# A nanobody against an acyl-CoA-binding protein-like target

The starting design was a 121-residue nanobody set against a mostly helical face of an acyl-CoA-binding protein-like sequence, possibly a single domain, from the frog Eleutherodactylus coqui.

Target: MAEAAFQRAKELVRQLRCKPSDVVEVEFNALVKQAHLGNVNTKRPPLRELLARLEWDAWKRLEGTSQSDAMIRCINMAEELRLKDCKP

Starting nanobody: EVQLVESGGGLVQPGGSLRLSCAASGRYLSQKLMGWFRQAPGKGRELVASIIKLSPQTYYPDSVEGRFTISRDNAKRMVYLQMNSLRAEDTAVYYCAADRRSPASPPRYYWGQGTQVTVSS

Every structure and outcome here was computed, and none was measured at the bench. Residues are numbered sequentially along each chain, without an antibody numbering scheme.

The nanobody straddled two neighbouring patches. On the hydrophobic one, its L33 (CDR1), I52 (CDR2) and D99 (CDR3) gathered around target L51, with I52 also meeting target L50, while its Y59 (CDR2) lay along target L47, R48 and L50. On the acidic one, binder K32 (CDR1) formed a salt bridge with target E25 and leaned against D22 and L51. In CDR2, K53 paired with target D22 and L54 rested against it. Further out, R101 in CDR3 reached target K19.

Each design was built on the best one so far, the template, and compared with it. All substitutions were in the binder.

## The acidic patch and its rim

The binder with S30A/K53I/D99E was predicted to bind far less avidly than the template. S30 had only brushed target K19 and D22, whereas K53 had supplied a salt bridge to D22 and D99 had touched L51. The variant could not be placed reliably, so its new contacts were unknown. Isoleucine cannot pair with a carboxylate, making the lost bridge a plausible cause, though not an isolated one.

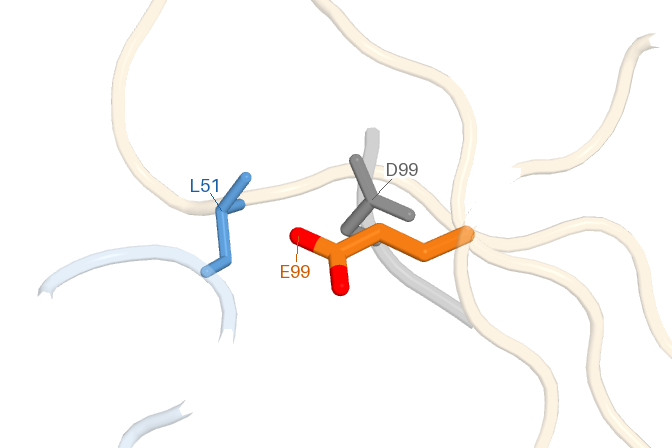
D99E beside target L51, with the old side chain in gray, the new one in orange and the target in blue. In every panel, a dashed line is a polar contact in that particular model; some don't hold up in repeat predictions, and the text doesn't count them.

Predicted affinity after L54E/P103F turned out far lower. Binder L54 had rested on target D22, and P103 in CDR3 had grazed target R14; afterwards no dependable binding mode emerged. The pair put an acid near an acid and removed a proline's restraint on the loop, but their effects could not be separated.

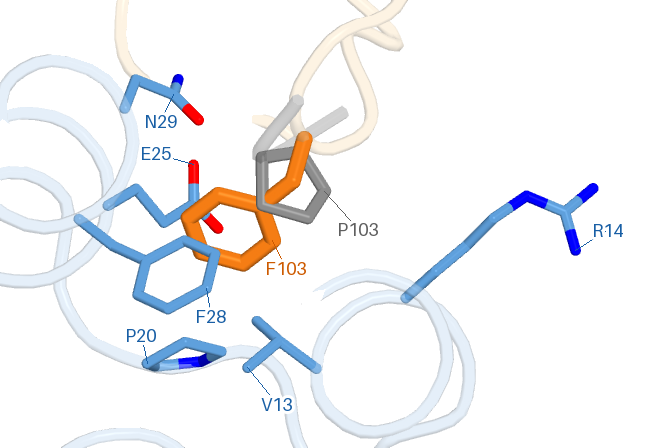
P103F with target V13, R14, P20, E25, F28 and N29.

The S55F/P103F variant was modelled as a worse binder than the template. S55 in CDR2 had made no lasting contact, P103 had made very little, and the new complex was too uncertain to assign partners to either ring. Suspicion fell on P103F, shared with the previous design, although it had company both times.

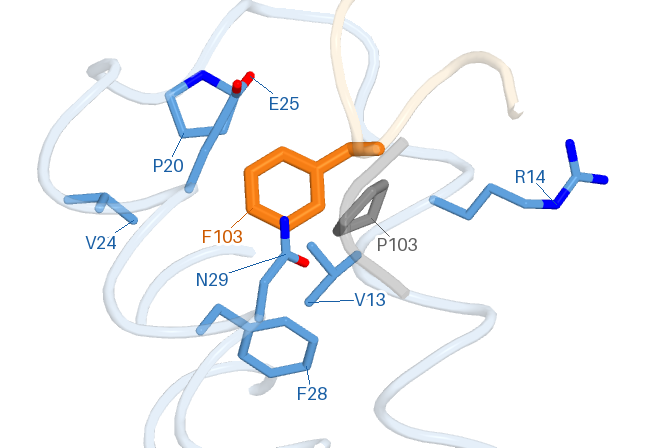
P103F, in the S55F/P103F design, near target V13, R14, P20, V24, E25, F28 and N29.

The binder with S30P/P107D was expected to underperform the template by a wide margin. S30 in CDR1 had skimmed target K19 and D22, and P107 in CDR3 had no regular partner, so the contacts did not explain why the variant lacked a clear pose. Adding one proline and removing another may have changed the shapes the loops preferred.

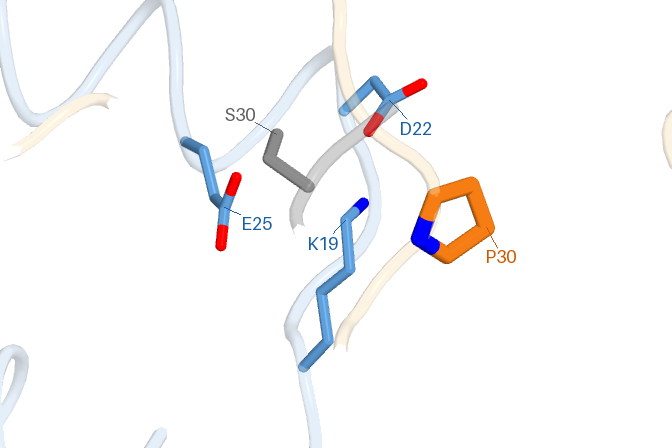
S30P laid onto the earlier pose, beside target K19, D22 and E25.

## Around the target's L50 and L51

The binder was next altered by M34V/I52L, and its computed grip was greatly loosened. I52 had sat against target L50 and L51, while M34 in CDR1 had no stable contact, and the variant found no convincing position. The side chain at 34 usually points into a nanobody's core, so a shorter, branched valine may have disturbed the support beneath the loops.

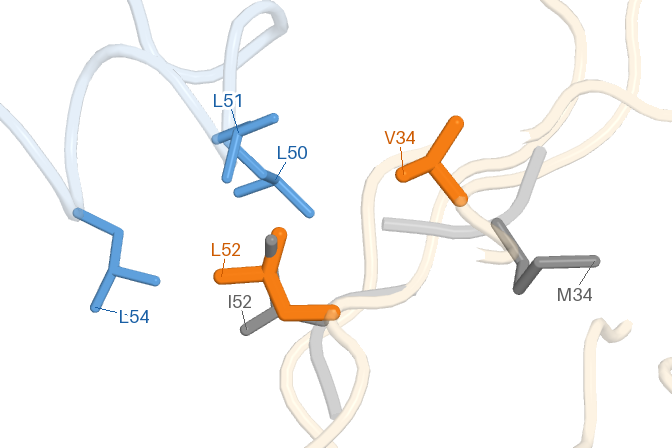
I52L and M34V overlaid on the earlier pose, with target L50, L51 and L54.

With L29Q/I52Y/P103R, the binder was predicted to hold the target much less avidly. Of these positions, only 52 had been firmly engaged: L29 in CDR1 had no consistent partner, and P103 just reached target R14. No trustworthy complex resulted. A large ring with a polar tip may have fitted poorly against the target leucines, though the other substitutions could also have contributed.

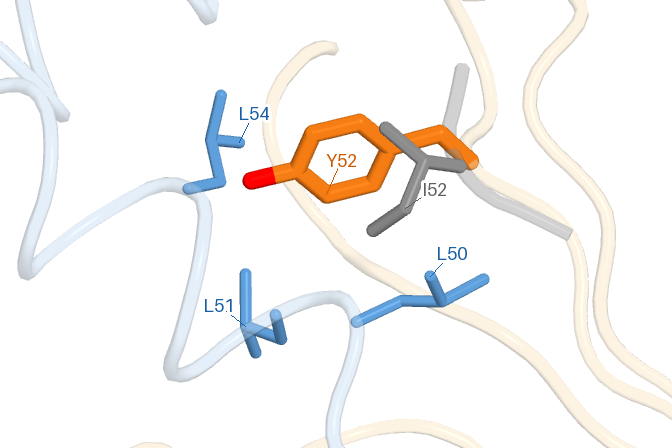
I52Y superposed on the earlier pose, with target L50, L51 and L54.

Computed affinity fell steeply after R27Y/S50M. R27 in CDR1 had made no sustained contact, and S50 in CDR2 had lightly touched target L50. The variant's placement was uncertain, but a small residue so near the target may have had little room to grow into methionine.

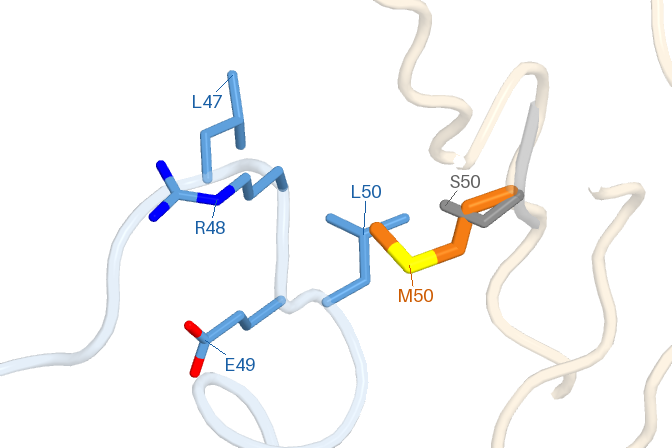
S50M laid onto the earlier pose, next to target L47, R48, E49 and L50.

## CDR2 and the reach of CDR3

The I52L/T58I/A104Y variant was predicted to be a better binder, and it became the template. Binder L52 met target L50 and L54, where isoleucine had met L50 and L51. I58 in CDR2 only brushed target L50, as threonine had. In CDR3, Y104 reached target R14, whereas alanine had lacked a steady partner. Elsewhere, binder K32 gained contact with target L54, binder L33 with target L50, and binder R101 with target E25.

The gain could have come from leucine's different branching, tyrosine's reach or both. I52L had also appeared in the unsuccessful M34V/I52L, a reminder that a losing combination does not condemn each of its members.

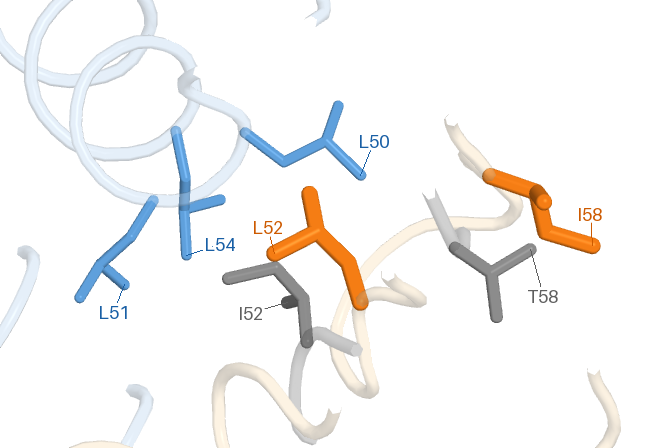
I52L and T58I with target L50, L51 and L54.

The binder with L29S/K53R was predicted to outbind the template by a large margin, and both substitutions were carried forward. Locally little changed: residue 29 grazed target K19 before and after, and R53 kept the salt bridge to target D22. The whole pose shifted, however. Binder R101 left target E25 for a salt bridge with E55, binder L52 picked up target L51, and binder K32 let go of target L54. Y104 now lay among target N29, A30, K33, E55 and W59, hydrogen bonding with E55.

Arginine's broad, flat guanidinium group can meet a carboxylate in geometries unavailable to lysine, which may have favored the new seating. Replacing the CDR1 leucine with serine could also have played a part.

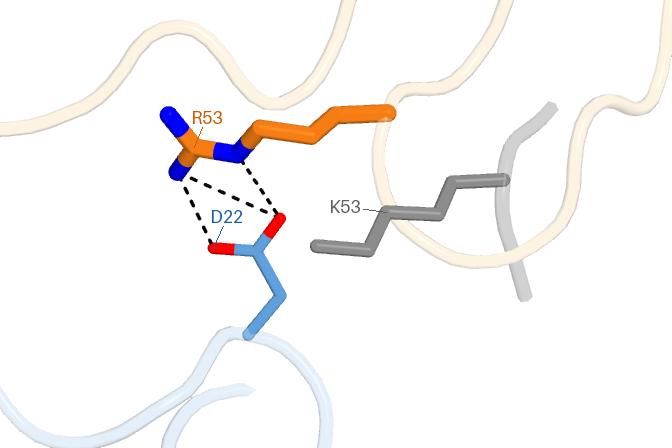
K53R beside target D22.

## Binder K32 and the site around target W59

The substitutions S30L/D99W/Y104F greatly loosened the modelled grip. S30 had been at the fringe of target E25, and D99 against target L51. Y104 had hydrogen bonded to target E55 through its own backbone, and to the backbone of E55 through its side chain. No reliable pose remained. Phenylalanine lacks the hydroxyl needed for the latter bond, and tryptophan at 99 may also have crowded the interface.

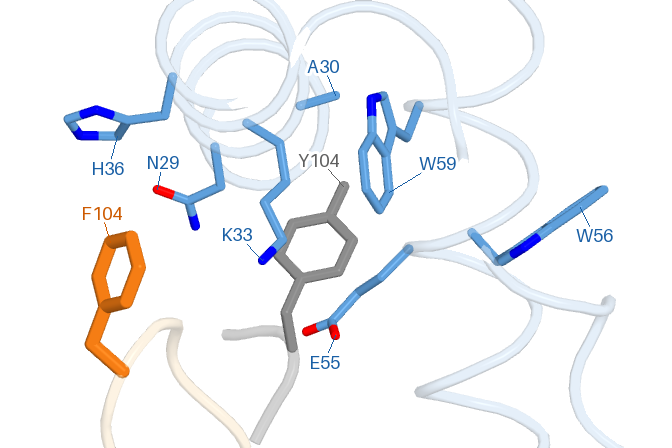
Y104F overlaid on the earlier pose, among target N29, A30, K33, H36, E55, W56 and W59.

The binder with K32N/Q57S/D99I was expected to bind far less avidly than the template. K32 had spanned target D22, V26 and L51 while pairing with E25; Q57 in CDR2 had skimmed target L50, and D99 had met target L51. The new contacts could not be resolved. Short, neutral asparagine offers neither lysine's reach nor its charge, a likely cost, although losing the aspartate might also have reshaped CDR3.

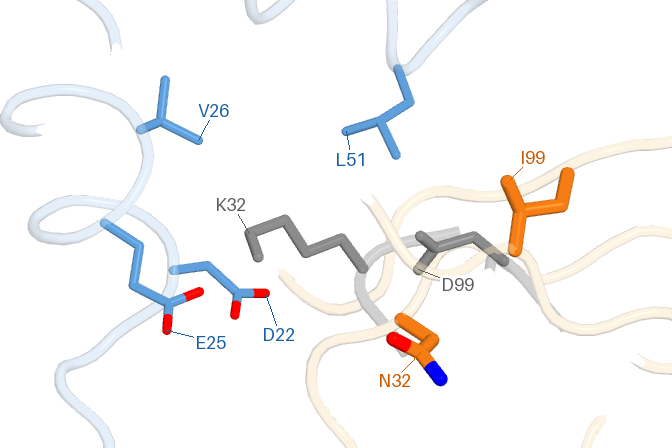
K32N and D99I superposed on the earlier pose, with target D22, E25, V26 and L51.

Predicted affinity following K32R/L54N/Y104F came out much lower, and the variant had no well-defined position. Arginine preserved the charge facing target E25 but changed its shape, asparagine replaced a leucine that had covered target D22 and V23, and the hydroxyl at 104 was again missing. Even conservative exchanges may have been costly where hydrogen bonds depended on exact geometry.

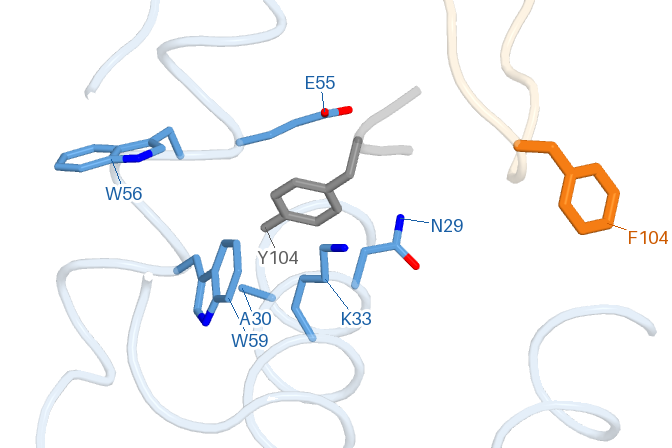
Y104F laid onto the earlier pose, with target N29, A30, K33, E55, W56 and W59.

The R101G/Y104G variant was computed to be a far worse binder. It gave up both the salt bridge to target E55 and the ring lying against target N29, K33 and W59, and no credible arrangement replaced them. Glycines probably also made CDR3 more flexible, raising the cost of ordering it on binding.

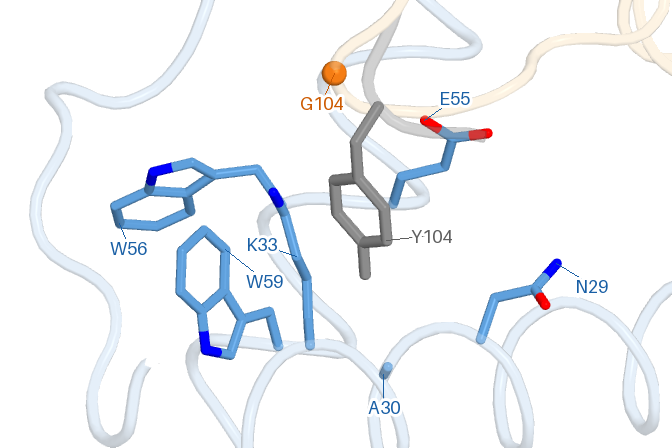
Y104G overlaid on the earlier pose, facing target N29, A30, K33, E55, W56 and W59.

## Along the CDR2 face

The binder with S50L/I58A was predicted to fall far short of the template. S50 had made only glancing contact with target R48 and L50, and I58 with target L50, yet the variant could not be positioned with any certainty. As with S50M, added bulk at binder position 50 may have been unwelcome, though trimming I58 could have mattered too.

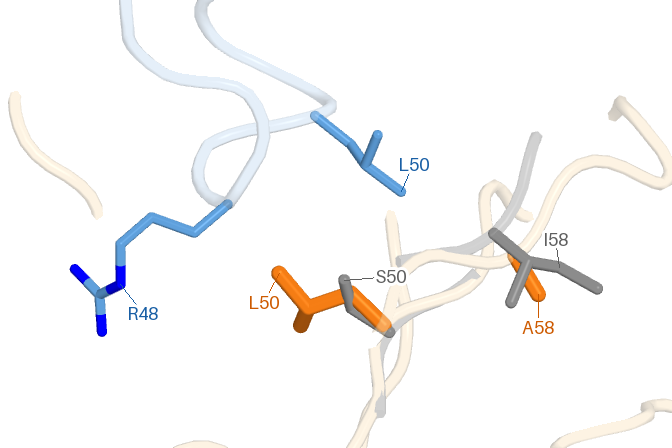
S50L and I58A superposed on the earlier pose, beside target R48 and L50.

When the binder was altered by K32R/L52M/Y104L, its predicted grip weakened sharply. All three positions had been well engaged: K32 with the acidic patch, L52 with target L50 and L51, and Y104 with the site around target W59. Their replacements had no dependable placement. Leucine at 104 lacked both ring and hydroxyl, but the cost of that could not be separated from the arginine or the more flexible methionine.

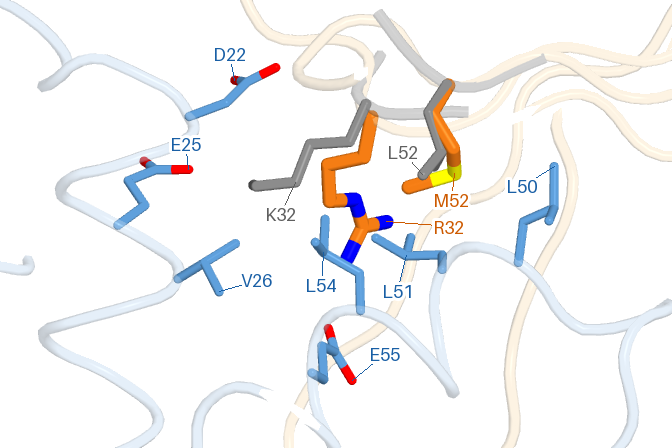
K32R and L52M laid onto the earlier pose, with target D22, E25, V26, L50, L51, L54 and E55.

With L52P/Y59L, the binder was expected to bind much less avidly. L52 had lain against target L50 and L51, and Y59 along target L47, R48 and L50; the variant gave no clear complex. Proline may have distorted the strand leading into the CDR2 turn, and leucine probably covered less of the target's loop than tyrosine's flat ring had.

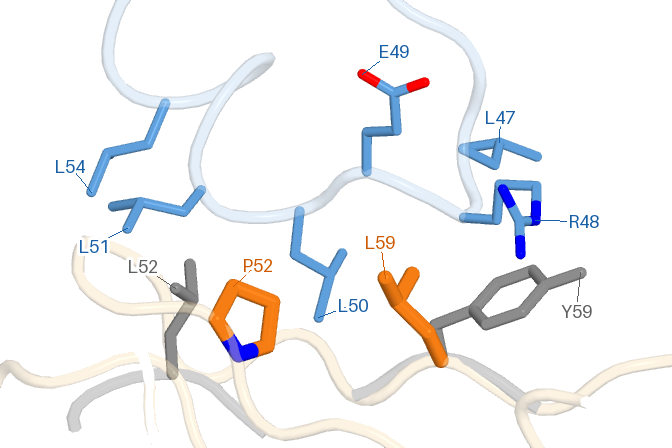
Y59L and L52P overlaid on the earlier pose, with target L47, R48, E49, L50, L51 and L54.

Computed affinity after L54E/S55F turned out higher, and this design became the template. Where serine had made no lasting contact, F55 lay against target D22, V23, V26 and L54. Binder residue 54 exchanged target V23 for S21, stayed against D22 and gained a hydrogen bond to its backbone, at the price of bringing like charges close together. Binder D99 lost target L51, and Y104 lost target A30.

Covering the target's valines and leucine with a ring plausibly outweighed those costs, although neither substitution was tested alone. Each had lost earlier alongside P103F, so either that partner or the older template may have masked their value.

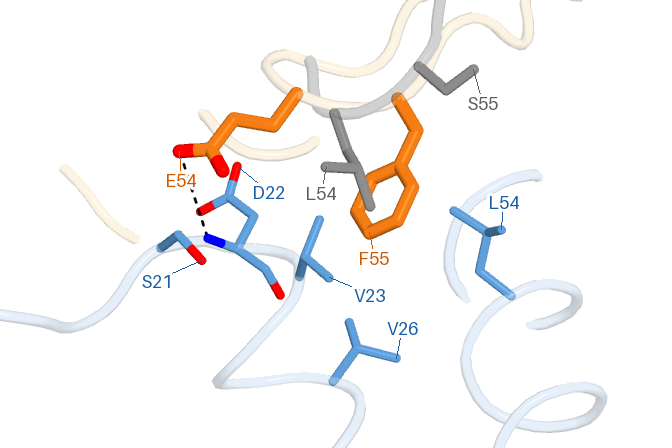
L54E and S55F with target S21, D22, V23, V26 and L54.

## The CDR3 loop

The R100T/P103F/R108S variant was modelled as a worse binder than the template. Positions 100 and 108 had no steady contact before or after. P103 had rested on target N29, whereas F103 reached target V13, L16, P20, E25 and F28. Binder K32 and R101 gained contact with target E25 and L51, respectively. However, Y104 left target N29 and met K10, binder L33 lost target L51, and binder L52 lost target L54.

The new ring seemed to have found its patch at the expense of established contacts. Removing two arginines may also have weakened the attraction to an acidic site.

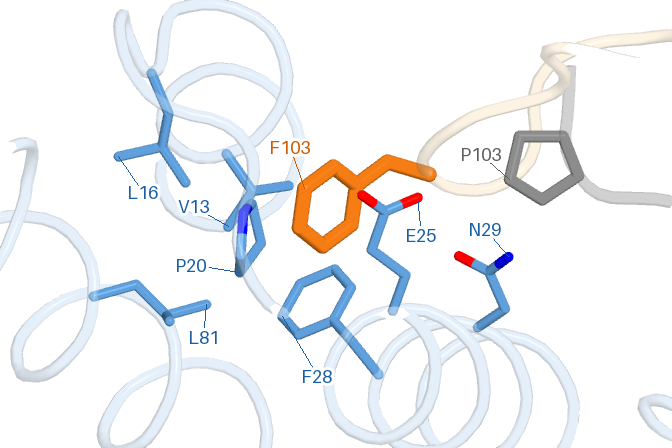
P103F, with the old binder laid onto the new pose, among target V13, L16, P20, E25, F28, N29 and L81.

## The whole interface

The best design overall carried L29S/I52L/K53R/L54E/S55F/T58I/A104Y. Its interface was modelled with confidence, and it was predicted to bind far better than the starting nanobody.

Final nanobody: EVQLVESGGGLVQPGGSLRLSCAASGRYSSQKLMGWFRQAPGKGRELVASILREFPQIYYPDSVEGRFTISRDNAKRMVYLQMNSLRAEDTAVYYCAADRRSPYSPPRYYWGQGTQVTVSS

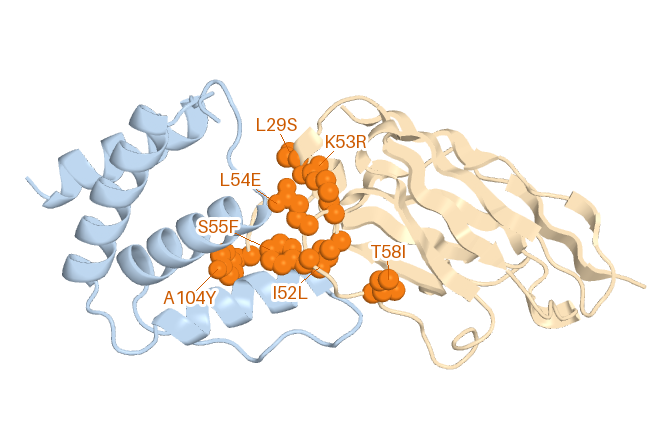
The final complex, with the target in pale blue, the binder in pale orange and the side chains that differ from the start as orange spheres.

The predictions favored a binder that covered the target's exposed leucines and valines and met the surrounding acids with positive charges. Aliphatic L33 and L52 covered target L50 and L51, with Q57 alongside, while aromatic Y59 lay along target L47 and R48, and F55 covered target V23, V26 and L54. The charges came from K32 facing target E25, R53 facing D22 and R101 facing E55. Next to F55, binder E54 was accommodated where it could bond to the target backbone. In CDR3, the favored residues were proline at 103 and a tyrosine at 104, which offered a ring to the site around target W59 and a hydroxyl to the backbone of E55.

The predictions went against designs that enlarged binder S50, replaced K32, Y59, D99, P103 or Y104, removed the charge at 53 or 101, or put proline or tyrosine at 52. Since every substitution came with others, these were preferences inferred from combinations, and the firmest were those that recurred with different partners.